The target was the putative prophage MuMc02 baseplate assembly protein W from Methylococcus capsulatus.

Target sequence: MTSVIGTIASVNWQPRLGQPGDIVQDAADIDQAIRIILTTPKGSDPHRPEFGADILQYVDRPEIEATPYLIAEIADAILLWEPRIELISIRPSFGLAQVTLAITWRFRGVDSKSSGGDSQTRTTEVTL

Starting minibinder sequence: MKKIIIEVLSYETEEQEKIIKEIEKKLKKIEPNLEPNEAFIIEVGDYVLVFFVRPDDDEDIHVKIEQHGNTITIEEESDYSIIRVYKKKR

Modelled complex:
Amino acid sequence: MTSVIGTIASVNWQPRLGQPGDIVQDAADIDQAIRIILTTPKGSDPHRPEFGADILQYVDRPEIEATPYLIAEIADAILLWEPRIELISIRPSFGLAQVTLAITWRFRGVDSKSSGGDSQTRTTEVTL
Amino acid sequence: MKKIIIEVLSYETEEQEKIIKEIEKKLKKIEPNLEPNEAFIIEVGDYVLVFFVRPDDDEDIHVKIEQHGNTITIEEESDYSIIRVYKKKR
């Protein structure tokens, strides 16, 4: 039998598997968490039926009509399921049959004594 | 540079007044950073405010705020900006 099964990540991979270079792990963990939250339809995880976001319904609707509902659902899902961050802004880009989201966030001020570093904003891009 | 012009219409309690004042403070904080086609997310207590500036908006943004119970209503008088307010899930 083959080791290919071992290289196919589990579909219920949450949280992220351990990685070499733990120094950058926190920001990479947040990037991955945001992607998982936004790409997991609610109800698709039977152990956590409320986990995720119901945003795919807005991808093929008119941009002007969908944008406020899309953004509100994204913000609600991230703030509910990723409490380690403060959400700053979301910029949607509507293309043919896809939406790209630039999500700007920062760590909440848990380590506010880090000089300047805890105010740094970071951007995660998610394509739907 | 766009300005956000805020009028507070009504509220019922001192606690509601504090929430509205914090919303005003945070709206004024994002004002210099407003960019077309970008939504800014503001958390105040249990509320999330989504403030989206449309790309073709060239006027100052006028909003009216009122609160009744746990419902905050923000009315935008301009066709060029979209504001949504909702209560977080816990």

All structures and binding effects described here, however plausible, were computed and not measured.

## Candidate 1: E43Q and R84M

In the starting binder, the initial reference, E43 touched target L79 and formed a salt bridge with target R108, while R84 rested on target P68 and Y69. The variant was predicted to bind about as strongly, and the reference was retained. The pose shifted and the salt bridge disappeared, but both replacements kept the nonpolar contacts, suggesting that neither charge was essential.

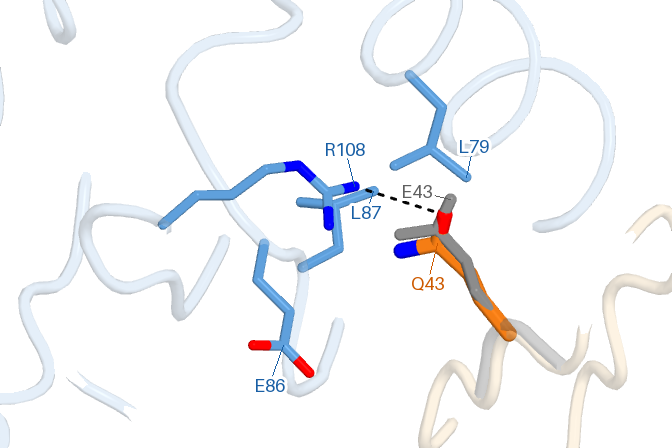
E43Q near target L79 and R108, with the old binder overlaid on the new pose (old side chain gray, new orange, target blue). Dashes in these pictures mark polar contacts in a single prediction; the description keeps to bonds found in a majority of the models.

## Candidate 2: F40V and Y86L

Binder F40 lay against target S89. Binder Y86 contacted target A72 and D76 and hydrogen-bonded to their backbone. With these mutations, modelled binding stayed roughly where it was, and neither was kept. V40 only grazed the target, and L86 held just the A72 contact, so both rings appeared dispensable here.

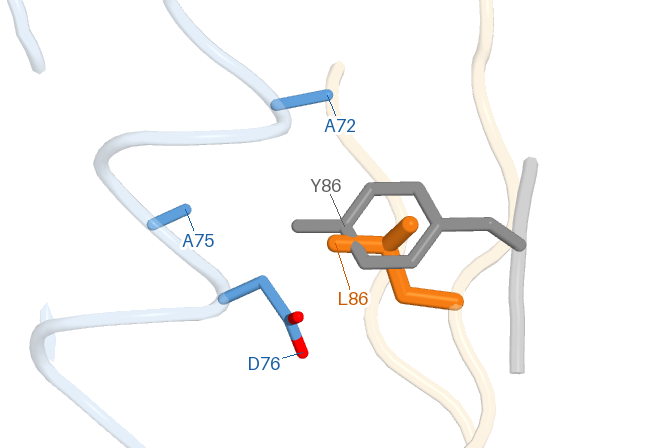
Y86L beside target A72, A75 and D76.

## Candidate 3: A39E and K88E

Binder A39, in strand 2, touched target I71 and paired through its backbone with target I90. Binder K88 sat near the similarly charged target R108. The predicted interface was far worse, and no reliable pose emerged. A carboxylate crowded against isoleucine plausibly outweighed any relief of repulsion, although neither mutation was tested alone.

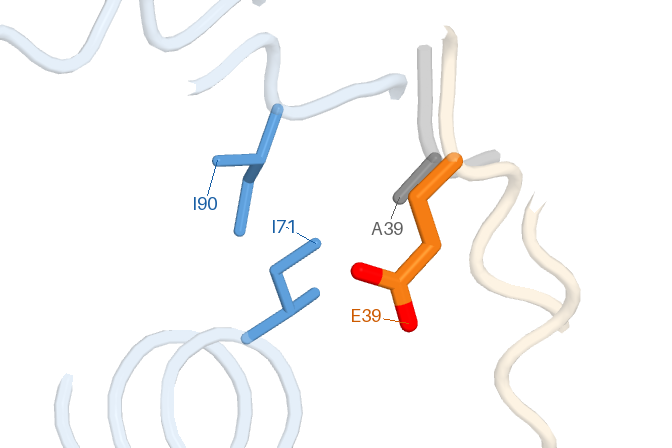
A39E near target I71 and I90, overlaid on the reference pose.

## Candidate 4: D60I and K89R

Binder D60, in strand 4, had no stable contact with the target, and loop residue K89 lay near the like charge of target K42. The model suggested that these mutations enhanced recognition, and the candidate became the reference. R89 remained near K42 but also reached target D76, an acidic partner suited to arginine. I60 stayed out of contact, though an indirect contribution could not be excluded.

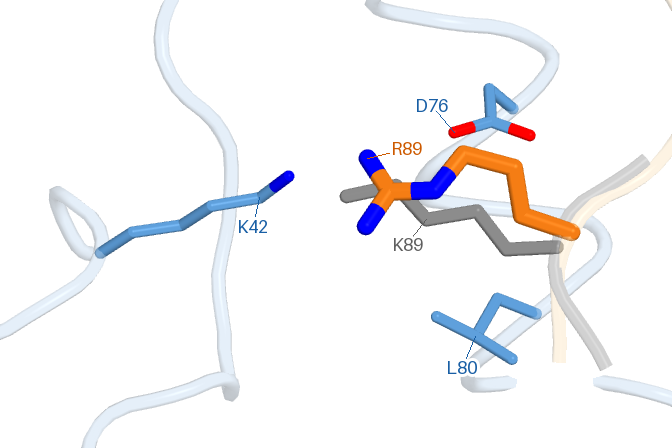
K89R with target K42, D76 and L80.

## Candidate 5: I41E and R54A

Binder I41 nestled among target A75, L87, I88 and I90, pairing with the I88 backbone. Binder R54 formed a salt bridge with target E65. The variant was expected to bind far less strongly, and it could not be placed with confidence. Burying a charge in a hydrophobic site seemed the likelier cause, although the salt bridge was removed too.

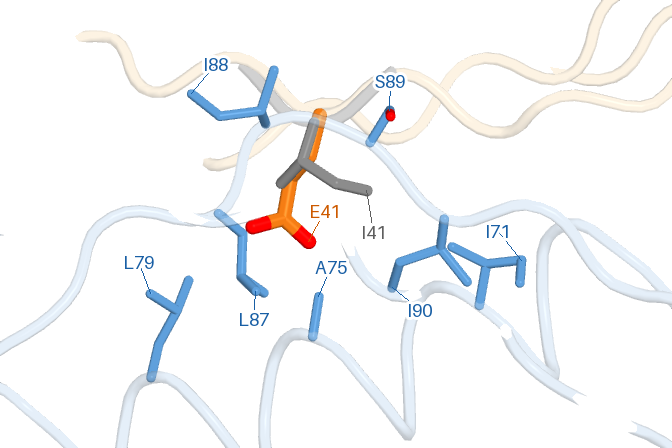
I41E among target A75, L87, I88 and I90, overlaid on the reference pose.

## Candidate 6: F40D and V48P

Binder F40 contacted target S89, while V48, in strand 3, only brushed target L79. Predicted binding became far worse, with no dependable pose. Proline lacks an amide hydrogen and aspartate is a poor strand former, so either might have disrupted the binder's sheet.

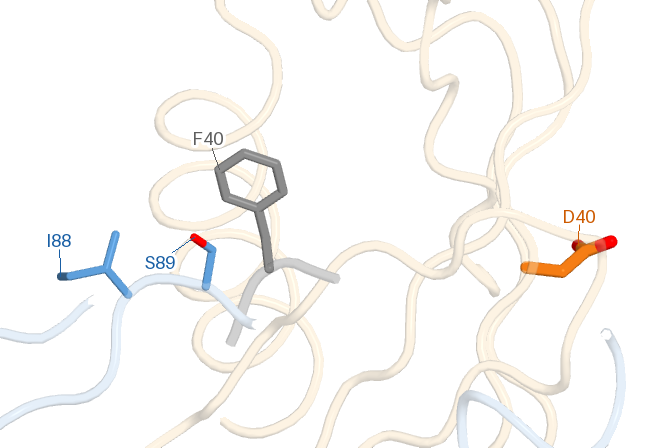
F40D near target I88 and S89, overlaid on the reference pose.

## Candidate 7: P36S and E38Q

The backbone of binder P36 hydrogen-bonded to target R91. Binder E38 made a salt bridge with that arginine and a hydrogen bond with target S89. The modelled interface bound much as before, leaving the reference in place. S36 kept the backbone bond, Q38 hydrogen-bonded to both target residues, and binder E35 gained a salt bridge with R91, perhaps compensating for the lost charge.

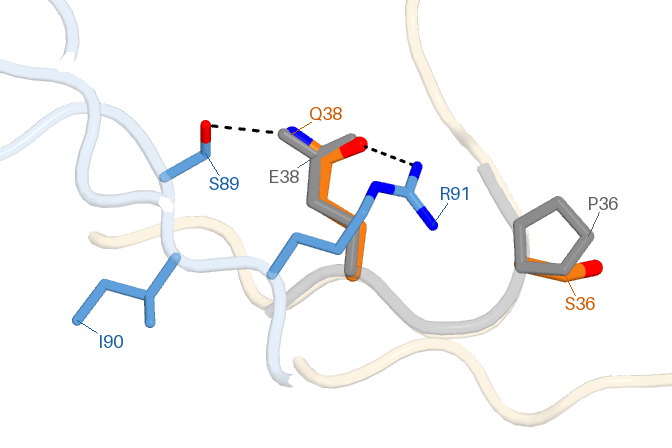
E38Q and P36S beside target S89 and R91.

## Candidate 8: V50Y and Y86L

Binder V50, in strand 3, sat against target I71 and A72, and Y86 lay along target A72 and D76. The model indicated that these mutations hindered recognition. Y50 lost I71 while reaching target A75 and hydrogen-bonding to D76, which L86 scarcely contacted. Since candidate 2 had tolerated Y86L, the bulky tyrosine was the more probable cause.

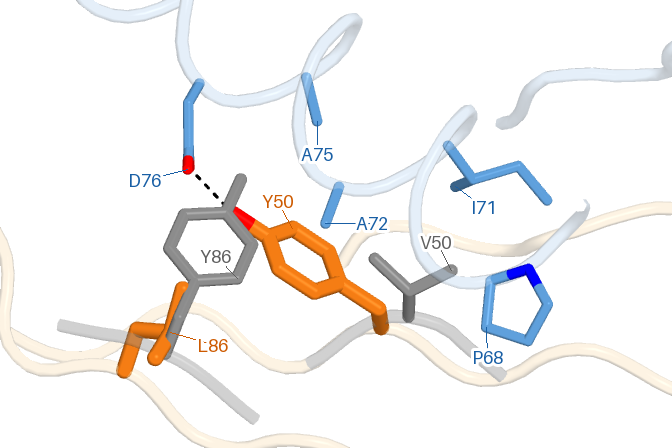
V50Y and Y86L against target I71, A72, A75 and D76.

## Candidate 9: E43V and R54V

Binder E43 touched target L79 and lay between the attracting R108 and repelling E86 of the target, while R54 paired with target E65. The variant was predicted to bind about equally well and was not adopted. V43 still touched L79, but both salt bridges were gone. They evidently mattered little, which further implicated I41E in candidate 5.

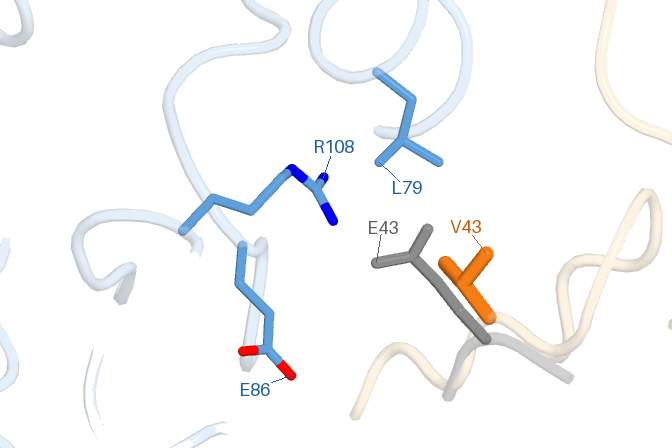
E43V with target L79, E86 and R108.

## Candidate 10: I41W and R84M

Binder I41 occupied the hydrophobic site around target A75 and L87, and R84 covered target P68 and Y69. Computed binding deteriorated sharply, and no credible pose was found. Because candidate 1 had tolerated R84M, tryptophan was probably too large for the site.

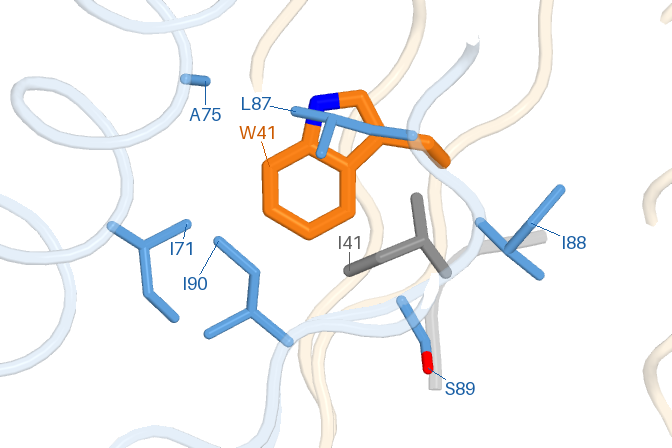
I41W among target A75, L87, I88 and I90.

## Candidate 11: E38P and F52Y

Binder E38 engaged target S89 and R91, while F52, in strand 3, leaned on target I64 and T67. The predicted interface bound far worse. P38 touched only R91, and Y52 exchanged I64 for target I71. Given that glutamine had been tolerated at 38, proline may have distorted the strand that paired with the target.

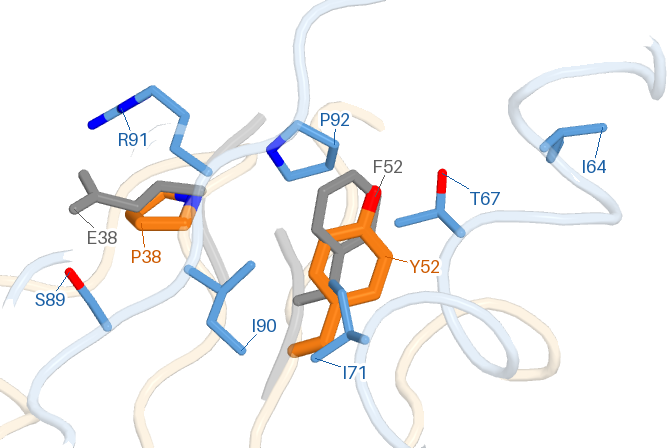
E38P and F52Y with target T67, I71, S89 and R91.

## Candidate 12: V50W and R89Q

Binder V50 contacted target I71 and A72, and R89 reached target D76. The model pointed to poorer recognition. W50 added target P68, but Q89 lost D76, and binder N37, I41 and R84 each lost contacts. The large ring may have pried the surfaces apart, although its effect could not be separated from the loss of arginine.

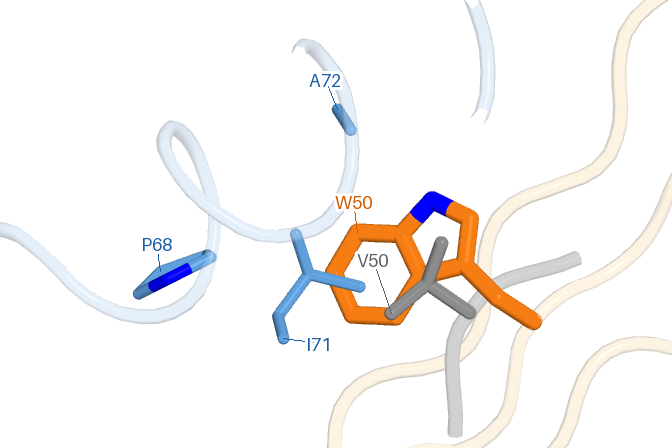
W50, introduced by V50W, against target P68, I71 and A72.

## Candidate 13: F52Y and R84V

Binder F52 touched target I64 and T67, and R84 touched target P68 and Y69. The variant was expected to bind about as strongly, so the reference stood. Both replacements preserved these contacts, and Y52 added P68. This tolerance of tyrosine suggested that E38P had driven the decline in candidate 11.

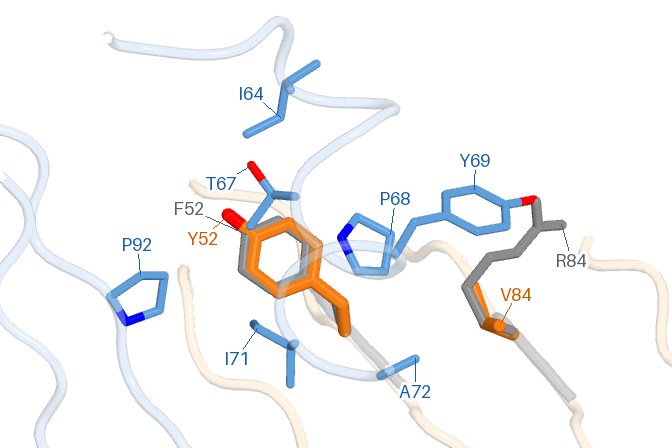
F52Y and R84V with target I64, T67, P68 and Y69.

## Candidate 14: Q16K and E43P

Binder Q16, in helix 1, made no lasting target contact, whereas E43, in strand 2, met target L79 and R108. Modelled binding fell steeply. The pose moved, and neither new residue held on to the target. As glutamine and valine had both been accepted at 43, backbone distortion by proline was a better explanation than lost charge.

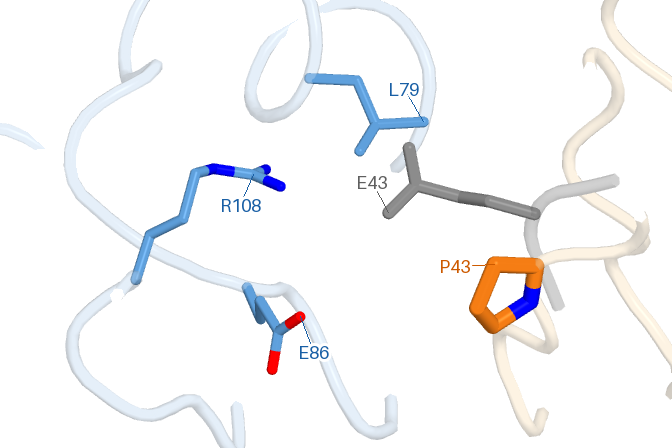
E43P near target L79, E86 and R108.

## Candidate 15: F40Y and I82N

Binder F40 rested on target S89, and loop residue I82 on target E65 and P68. The interface was predicted to bind better, and this candidate became the reference. Y40 kept the S89 contact, N82 only skimmed P68, and binder R89 gained target L80. More polar residues may have suited these sites, but the contacts did not clearly explain the gain.

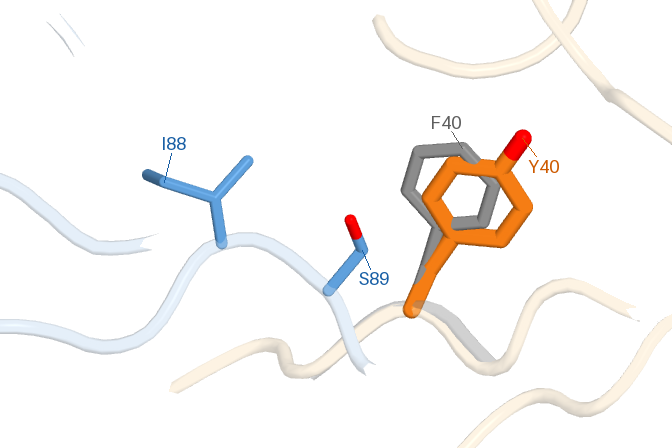
F40Y beside target I88 and S89.

## Candidate 16: I23M and A39G

Binder I23, in helix 1, had no persistent target contact, while A39 touched target I71 and paired with target I90. The model suggested weaker recognition, and the reference was retained. G39 kept the backbone bond but lost I71, and M23 remained out of contact. The missing methyl group and glycine's flexibility were plausible causes, though I23M might have altered the fold.

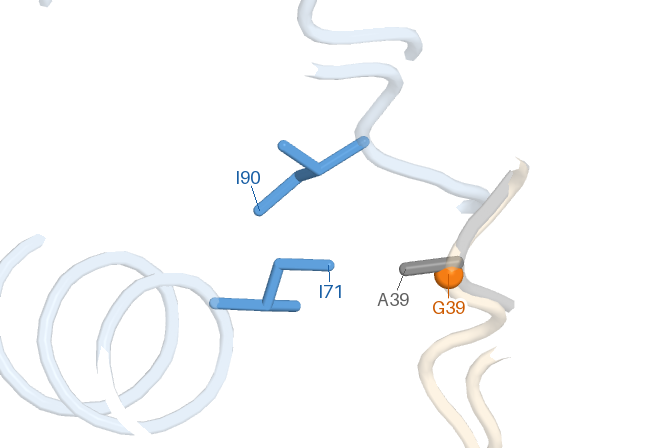
A39G near target I71 and I90.

## The resulting design

Candidate 15 was the best overall, carrying F40Y, D60I, I82N and K89R, and was predicted to bind far better than the starting design.

Final sequence: MKKIIIEVLSYETEEQEKIIKEIEKKLKKIEPNLEPNEAYIIEVGDYVLVFFVRPDDDEIIHVKIEQHGNTITIEEESDYSNIRVYKKRR

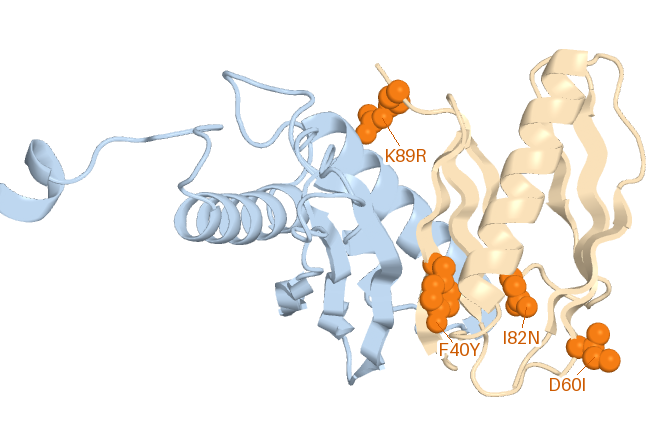
The final complex, with the target pale blue, the binder pale orange and the side chains changed from the start as orange spheres.

The predictions favored a binder whose strand 2 paired, through positions 39 and 41, with the backbone of target I90 and I88, while its sheet covered the neighboring target helix. Side-chain size appeared to matter most at this core: alanine at 39 against target I71, isoleucine at 41 against target A75 and L87, and valine at 50 against target I71 and A72.

Around the core, the preferred design placed an aromatic ring at 52 near target I64 and T67, a hydrogen-bonding residue at 38 for target S89 and R91, and arginine at 89, which finally formed a salt bridge with target D76. Tyrosine at 40 and asparagine at 82 were favored as a pair. Positions 43, 54, 84 and 86 accepted uncharged or aliphatic replacements.

Although every mutation was tested with a partner, the predictions consistently argued against proline in the interface strands, acidic residues at 39 or 41, and large aromatics at 41 or 50, and more tentatively against glycine at 39.